The target was Stage II sporulation protein E from the Terrabacteria group, possibly a single domain of it: MNTDDKIKNLLIFSGTPSDSSEDFEYAEFFKNFVGKKIICGGSTASYISRELKIPIKMPNAKMSIDGLPPSFVMDGVNLVTEGVLTLSKAVEYLKTERVIGIDNPAGKLVEFLIDSDFISFVVGTGLNMNKINVLKLKSRKEIIDEIVLILQKKYSKKVSVQYIQ

The starting design was a 65-residue minibinder: MRRRRRRRRVEIYISFDDDDSSEAGILFIAVVTVMNLFFRARRSRRRFYLRLVRRLFERLERLPR

Co-folded model of the target and the binder:
């Protein structure tokens, strides 16, 4: 009961450290975070899984939903999704105020975002910039910057972002 | 040890509409500050900052919305 009237904190990890020697320390931070925790990115999930020895599972054998890569399950993690595509769809949902009841990974991500009061992003600065230019995809940083602005201006959330090189 | 500091370039953006002088707002700024210290810190200091971040988030979650 009483958690509904208390401040809700959310941590989102997306992207990997540039230096893999940092992986353990970042995974330890994630493990010890007090609040809800989300991973957005396959490579991110992989290193957290490896460092914490928490397997990545697909409990419902769910396939791609609404053109999005599937989500997965990790013990102690509230949601594990793919990165850029899912985050981009979340931007669309936040802009159009489709924020409740959407049964796909981006919809679930958006529900966590809207349910939280304080949202902390920890973002690795991935190295796929050449692919982004060729495919005309927005970078992870650009997408997250946009999400942060929308959460602040449209939804009045307290948000922090730490971009890690 | 210096390599860790130089290699961990961390940019922080704190997003809030007002200078929130409430306990929750002040505490959130403190939490973000200590998170930044954790990510910039040498390995020997990280456990200290991690414990402090945990305590600050625990206190934050006890506050009313």
């Amino acid at each position: 009961m009483n958690t509904d009237d208390k401040i809700k904190n959310l941590l989102i990890f997306s992207g990997t450290p540039s230096d893999s020697s940092e992986d353990f320390e970042y995974a330890e931070f994630f493990k010890n975070f007090v609040g809800k925790k989300i991973i957005c990115g396959g490579s991110t999930a992989s290193y957290i899984s490896r460092e914490l020895k928490i397997p990545i599972k697909m409990p419902n054998a769910k396939m791609s939903i609404d053109g999005l890569p599937p989500s997965f399950v990790m013990d102690g993690v509230n949601l594990v999704t793919e990165g850029v595509l899912t985050l981009s769809k979340a931007v669309e949902y936040l802009k159009t105020e489709r924020v409740i009841g959407i049964d796909n990974p981006a919809g679930k991500l958006v529900e966590f975002l809207i349910d939280s009061d304080f949202i902390s992003f920890v973002v690795g600065t991935g190295l796929n910039m050449n692919k982004i230019n060729v495919l005309k995809l927005k970078s992870r940083k650009e997408i997250i910057d946009e999400i942060v602005l929308i959460l602040q201006k449209k939804y009045s959330k307290k948000v922090s972002v730490q971009y890690i090189q | 040890m210096r390599r860790r500091r130089r290699r961990r370039r961390v940019e922080i953006y704190i997003s809030f509409d007002d200078d929130d002088s409430s306990e929750a707002g002040i505490l959130f700024i403190a939490v973000v500050t200590v998170m930044n210290l954790f990510f910039r810190a040498r390995r020997s200091r990280r456990r200290f900052y991690l414990r402090l971040v945990r305590r600050l988030f625990e206190r934050l979650e006890r506050l009313p919305r």

The site had two main parts. A binder strand paired with the target strand running from Val159 to Gln165, while two binder helices covered a surface that included target Tyr26, Phe29, Phe33, Val34 and Phe118. The binder's tail lay along target residues 4 to 8.

All structures and binding effects came from evaluating computer models of the interface, and none was measured. Each mutant was compared with the reference, the best design up to that point.

## Mutant 1: F57I and L60M

The predicted effect of F57I with L60M, both in the binder's second helix, was positive. Ile57 kept the contacts of phenylalanine with target Asn9, Phe33 and Val34, so an aromatic ring appeared unnecessary. Leu60 had touched target Ile7 and Phe118, whereas Met60 touched Asn9 and Phe118. Flexible methionine may have fitted this surface better, although the two contributions could not be separated. This mutant became the reference.

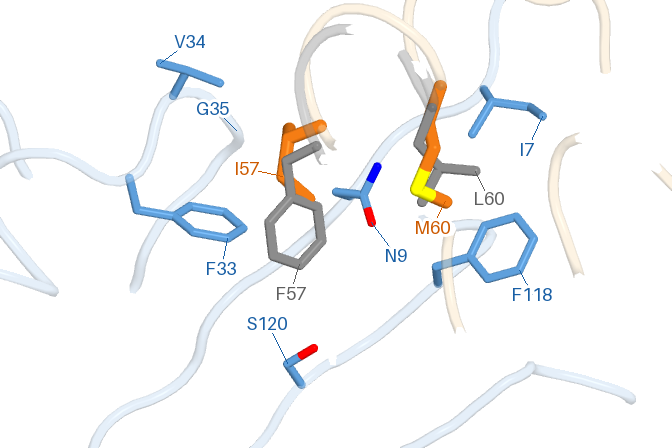
F57I and L60M near target Ile7, Asn9, Phe33, Val34 and Phe118, with old side chains gray, new ones orange and target residues blue. Each close-up shows one of several predicted models, with close polar atoms joined by dashes; some don't hold up in repeat predictions, and the text doesn't count them.

## Mutant 2: Y13R and M35A

Y13R in the strand and M35A in the first helix were predicted to be tolerated. Arg13 kept the backbone hydrogen bond to target Val161 and formed a salt bridge with Asp145, but also approached the similarly charged Lys141. Ala35 still touched target Phe29 but no longer reached Ser120. Gains and losses may have cancelled, and the reference was unchanged.

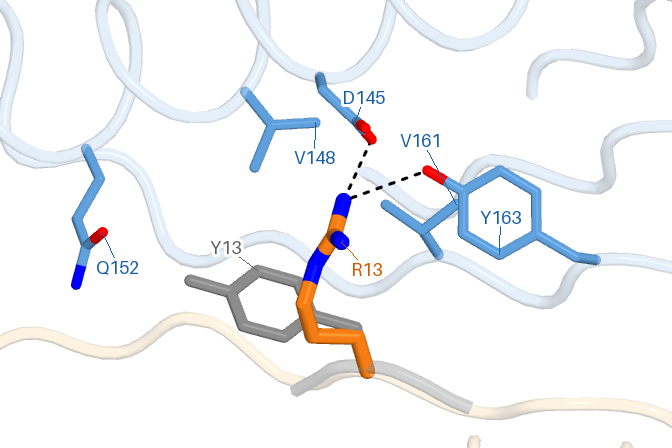
Y13R beside target Asp145, Val161 and Tyr163.

## Mutant 3: R9D and S15Y

Two strand replacements, R9D and S15Y, were predicted to weaken binding. Asp9 lost the backbone hydrogen bond that arginine had made with target Gln165. Tyr15 gave up serine's hydrogen bond to target Gln152 but added packing against Val148 and Val159. Aspartate is a poor strand former, so fraying of the paired strands was a plausible cause. The pair was discarded.

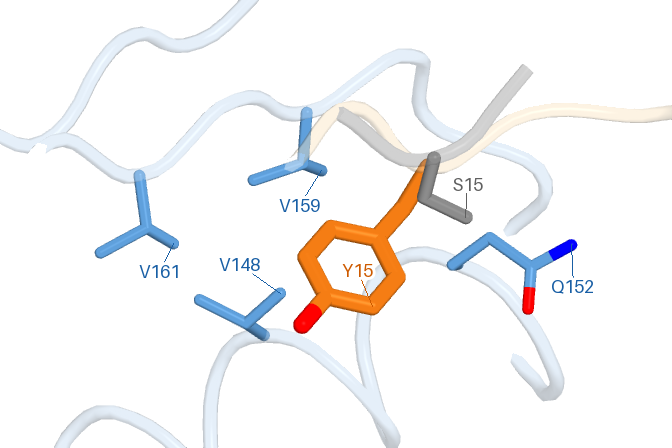
S15Y among target Val148, Gln152, Val159 and Val161.

## Mutant 4: E11V and R46I

The predicted effect of E11V with R46I was neutral. In the strand, Val11 lost the backbone hydrogen bond to target Tyr163, and the neighbouring bond to Gln165 also disappeared. In the second helix, Ile46 still touched target Glu25 but could not form arginine's salt bridge. The contacts did not explain why these losses cost so little. Neither replacement was kept.

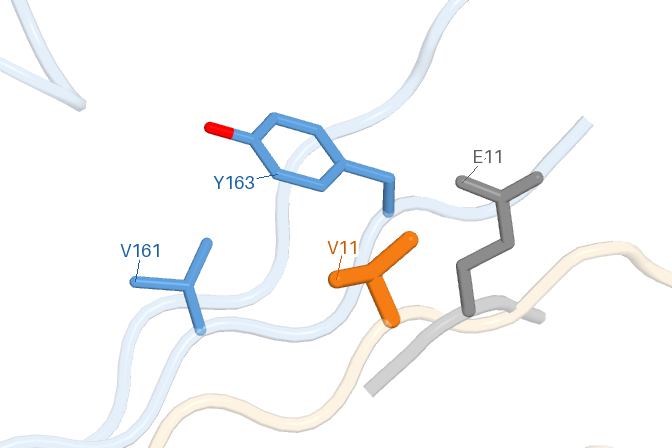
E11V opposite target Val161 and Tyr163.

## Mutant 5: N36T and L63V

N36T with L63V was predicted to be severely damaging. Thr36, in the first helix, formed a hydrogen bond with target Gln162, which asparagine had only grazed. Val63, in the tail, still touched target Ile7 but lost the backbone bond to it. The binder's strand also lost bonds to target Gln165 and Gln152. One new bond evidently did not make up for this wider loosening, and the reference stood.

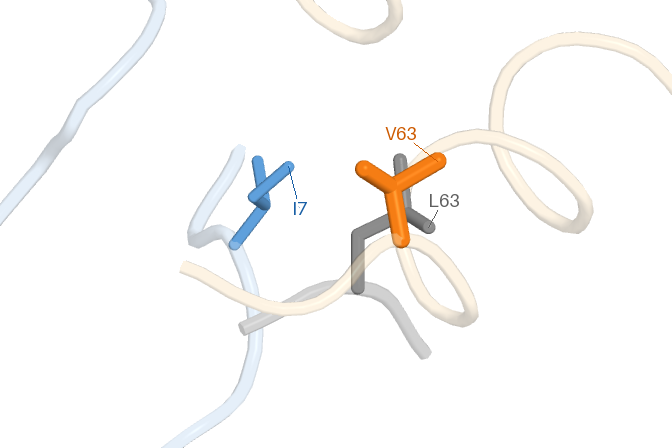
L63V next to target Ile7.

## Mutant 6: S15Y and G25I

Combining S15Y with G25I was predicted to strengthen binding. Tyr15 kept its backbone bond to target Val159 and traded serine's hydrogen bond with Gln152 for packing against both Val148 and Gln152, while binder Asp17 took up a bond to Gln152. In the first helix, Gly25 had scarcely met the target, but Ile25 rested against Lys158, whose long side chain offers nonpolar surface.

Both replacements entered the reference. The contrast with mutant 3 suggested that Asp9 had been harmful there, that Ile25 helped here, or both.

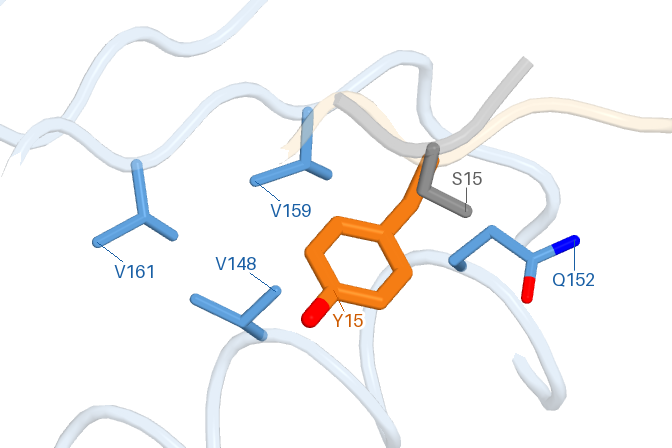
S15Y with target Val148, Gln152, Val159 and Val161.

## Mutant 7: R55A and M60L

For R55A and M60L in the second helix, the predicted effect was negative. Position 55 made no lasting target contact with either side chain, and Leu60 touched target Ile7 and Phe118 just as methionine had. The contacts therefore offered no explanation, and Arg55 and Met60 were retained.

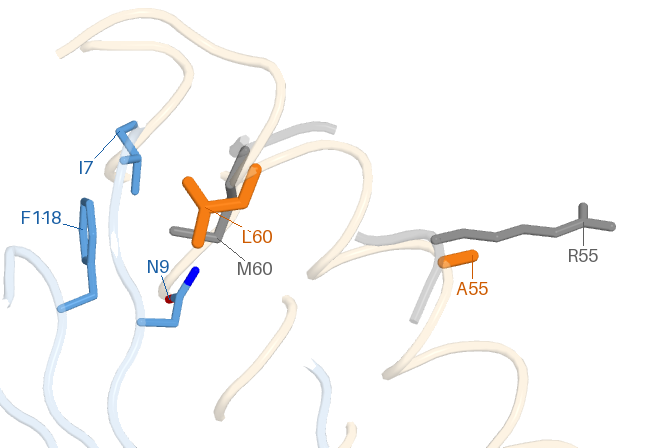
R55A and M60L, shown with target Ile7, Asn9 and Phe118.

## Mutant 8: F39R and M60V

F39R with M60V was predicted to weaken binding greatly, and the complex could not be modelled reliably. Phe39, in the first helix, had sat among target Tyr26, Phe29, Val122 and Gln162. Placing a charge in this largely hydrophobic pocket was the likelier problem, although the shorter Val60 may also have lost methionine's reach to target Ile7 and Phe118. The mutant was rejected.

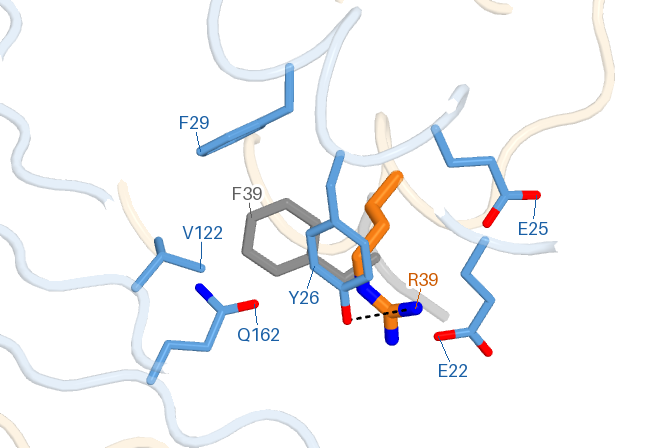
F39R near target Tyr26, Phe29, Val122 and Gln162.

## Mutant 9: V32W and I57W

Introducing V32W and I57W, one in each helix, had a strongly negative predicted effect. Val32 had touched target Ser160 and bonded to Gln162 through a backbone group, but Trp32 held no consistent contact. Trp57 added target Phe29 and Asn32 to its neighbours, while binder Val53 lost Phe29 and the strand lost its bond to target Gln165. The large rings probably crowded the interface, and neither was kept.

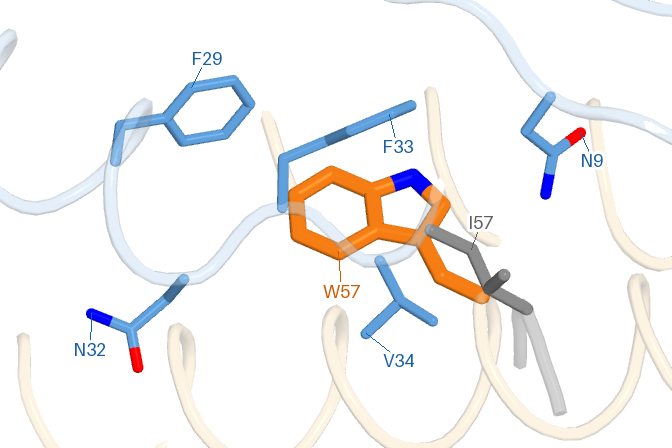
I57W against target Phe29, Asn32, Phe33 and Val34.

## Mutant 10: I12W and Y15F

The strand replacements I12W and Y15F were predicted to leave binding about the same. Trp12 lay against target Gln162 as isoleucine had. Phe15 reproduced tyrosine's contacts with target Val148, Gln152 and Val159, suggesting that the hydroxyl group contributed little. The reference did not change.

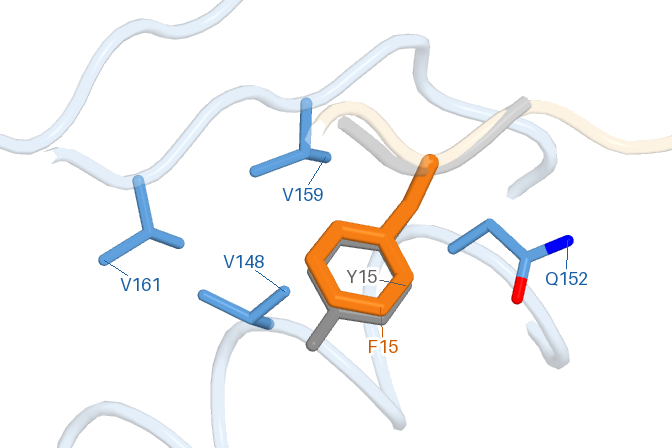
Y15F beside target Val148, Gln152, Val159 and Val161.

## Mutant 11: R9N and M60L

R9N together with M60L was predicted to be damaging. Leu60 again preserved the contacts with target Ile7 and Phe118. The binder's new Asn9, however, lost both the packing and the backbone bond with target Gln165. Like aspartate, asparagine is ill suited to strands, which may explain the resemblance to mutant 3, though Leu60 could have shared the cost. Both replacements were dropped.

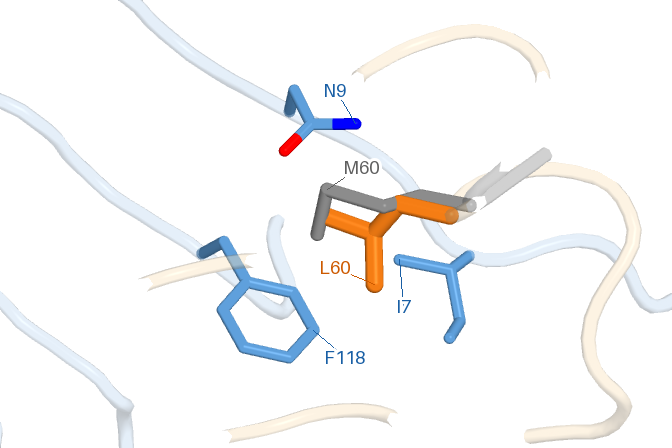
M60L near target Ile7, Asn9 and Phe118.

## Mutant 12: R8N and I12T

The pair R8N and I12T was predicted to be advantageous. In the loop before the strand, Arg8 had lacked a stable partner in the reference, whereas Asn8 hydrogen-bonded to target Tyr26 and touched Ile164. Thr12 kept isoleucine's packing against target Gln162 and added a hydrogen bond to it. Threonine combines a strand-friendly branched shape with a hydroxyl group, which probably suited this polar neighbour. This mutant became the reference.

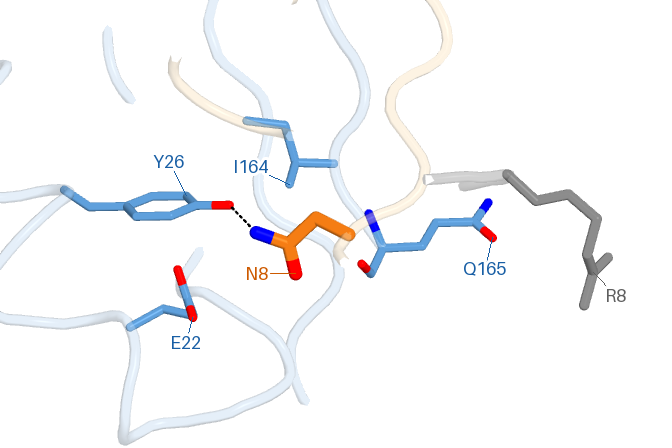
R8N near target Glu22, Tyr26, Ile164 and Gln165, with the old binder superimposed on the new pose.

## Mutant 13: R4P and R9K

No appreciable change was predicted for R4P with R9K. Position 4, in the opening loop, had no regular target contact before or after. Lys9 kept the backbone bond to target Gln165, consistent with a long, basic side chain supporting the pairing where aspartate and asparagine had not. The reference was retained.

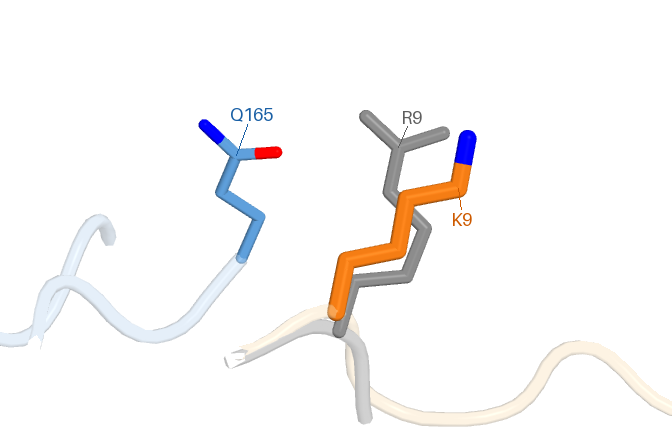
R9K next to target Gln165.

## Mutant 14: Y13R and I57M

Y13R and I57M were predicted to be tolerated together. Arg13 lost tyrosine's packing against target Val161 and Tyr163 but kept the backbone bond to Val161, which appeared to matter more. Met57 touched target Asn9, Phe33 and Val34 as isoleucine had. Neither was carried forward.

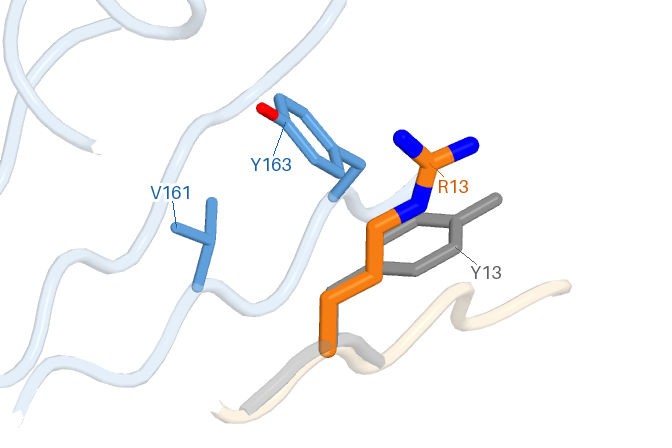
Y13R opposite target Val161 and Tyr163.

## Mutant 15: N8R and R54I

With N8R and R54I, the predicted effect was neutral. Arg8 exchanged the contacts with target Tyr26 and Ile164 for a salt bridge with Glu22 and a hydrogen bond to the Gln165 backbone. Ile54, in the second helix, lost a bond to the backbone of target Asn32 but still touched Asn32 and Val34. The reference stood, and the result hinted that the gain in mutant 12 did not depend on Asn8.

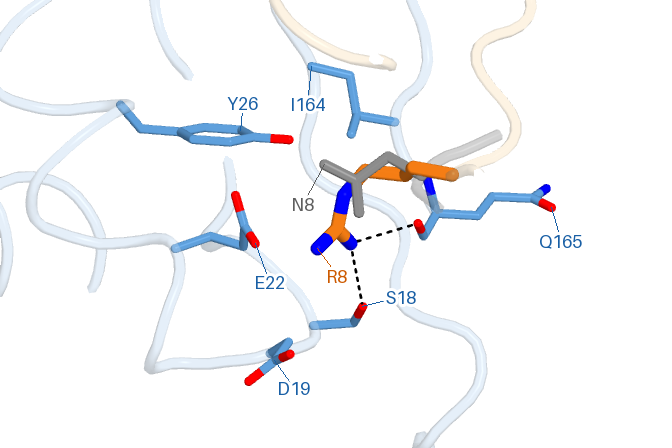
N8R among target Glu22, Tyr26, Ile164 and Gln165.

## Mutant 16: F38Y and R54I

F38Y with R54I was predicted neither to strengthen nor to weaken binding. In the first helix, Tyr38 stayed against target Phe29 and added packing and a hydrogen bond at Glu25, the latter to its backbone. Ile54 lost contact with target Asn32 and kept only Val34. One polar contact may simply have offset another, and the pair was not adopted.

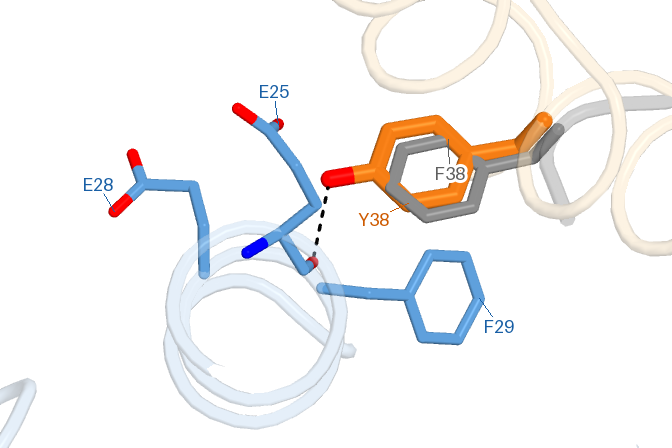
F38Y beside target Glu25, Glu28 and Phe29.

## Mutant 17: N8L and L50Q

The replacements N8L and L50Q were predicted to be tolerated. Leu8 could not reproduce asparagine's hydrogen bond and only brushed target Tyr26 and Gln165. In the second helix, Gln50 gave up leucine's packing against target Phe29 but bonded to Asn32. Lying between an aromatic ring and an amide, this position seemed to accept either chemistry. The reference remained in place.

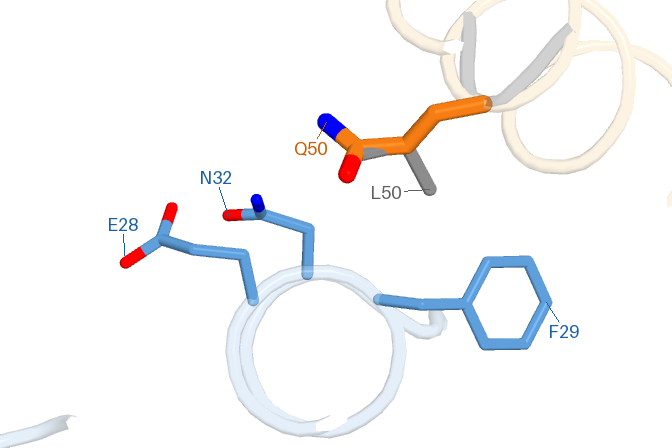
L50Q near target Glu28, Phe29 and Asn32.

## Mutant 18: Y13R and I57F

Predicted binding was essentially unchanged by Y13R with I57F. Arg13 kept the backbone bond to target Val161 and the packing against Tyr163, but lost packing on Val161 and lay near the positive Lys141. Phe57 matched isoleucine's contacts with target Asn9, Phe33 and Val34, hinting that mutant 1 had owed more to Met60. Neither replacement was kept.

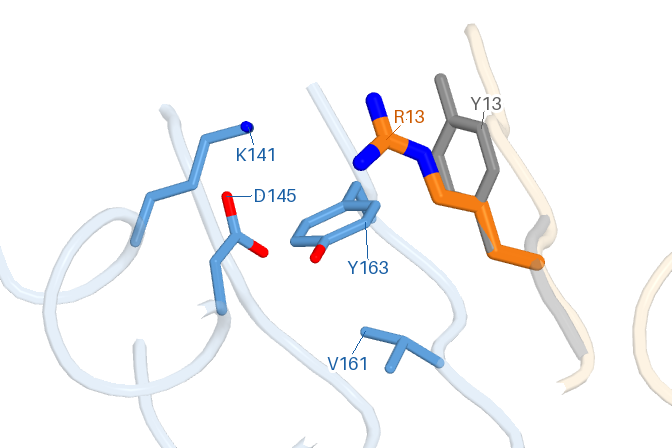
Y13R with target Lys141, Asp145, Val161 and Tyr163.

## Mutant 19: I57G and M60L

I57G with M60L also had a neutral predicted effect. Gly57 lost isoleucine's packing and barely reached target Val34. Leu60 kept target Phe118 and added Ile7, while binder Glu61 gained packing and a hydrogen bond at target Asn9. These contacts may have compensated, and the outcome cautioned against blaming Leu60 alone for mutants 7 and 11. The reference was unchanged.

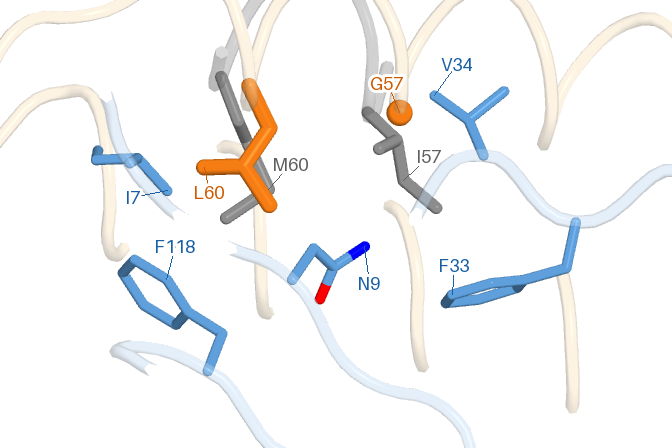
I57G and M60L near target Ile7, Asn9, Phe33, Val34 and Phe118.

## The resulting design

The best design was mutant 12, carrying R8N, I12T, S15Y, G25I, F57I and L60M: MRRRRRRNRVETYIYFDDDDSSEAIILFIAVVTVMNLFFRARRSRRRFYLRLVRRLIERMERLPR

Its interface was modelled with confidence, and it was predicted to bind far better than the starting design.

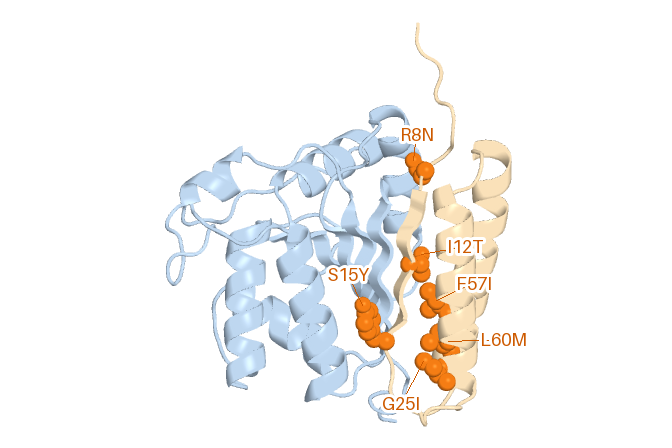
The whole complex, with the target pale blue, the binder pale orange and side chains that differ from the start as orange spheres.

The predictions favored a binder strand paired through positions 9, 11, 13 and 15 with target Gln165, Tyr163, Val161 and Val159. Arginine or lysine suited position 9, threonine at 12 offered a hydrogen bond to target Gln162, and an aromatic ring at 15 covered target Val148. On the helices, they favored Phe39 in the pocket of target Tyr26, Phe29 and Val122, a small side chain at 32, isoleucine at 25 against target Lys158 and, tentatively, methionine at 60 against target Phe118. Positions 8, 13, 50, 54 and 57 accepted varied side chains.

Because replacements came in pairs, individual contributions remained inferences. With that limit, the predictions argued against aspartate or asparagine at 9, a charge at 39 alongside valine at 60, tryptophan at both 32 and 57, and the combination of Thr36 with Val63.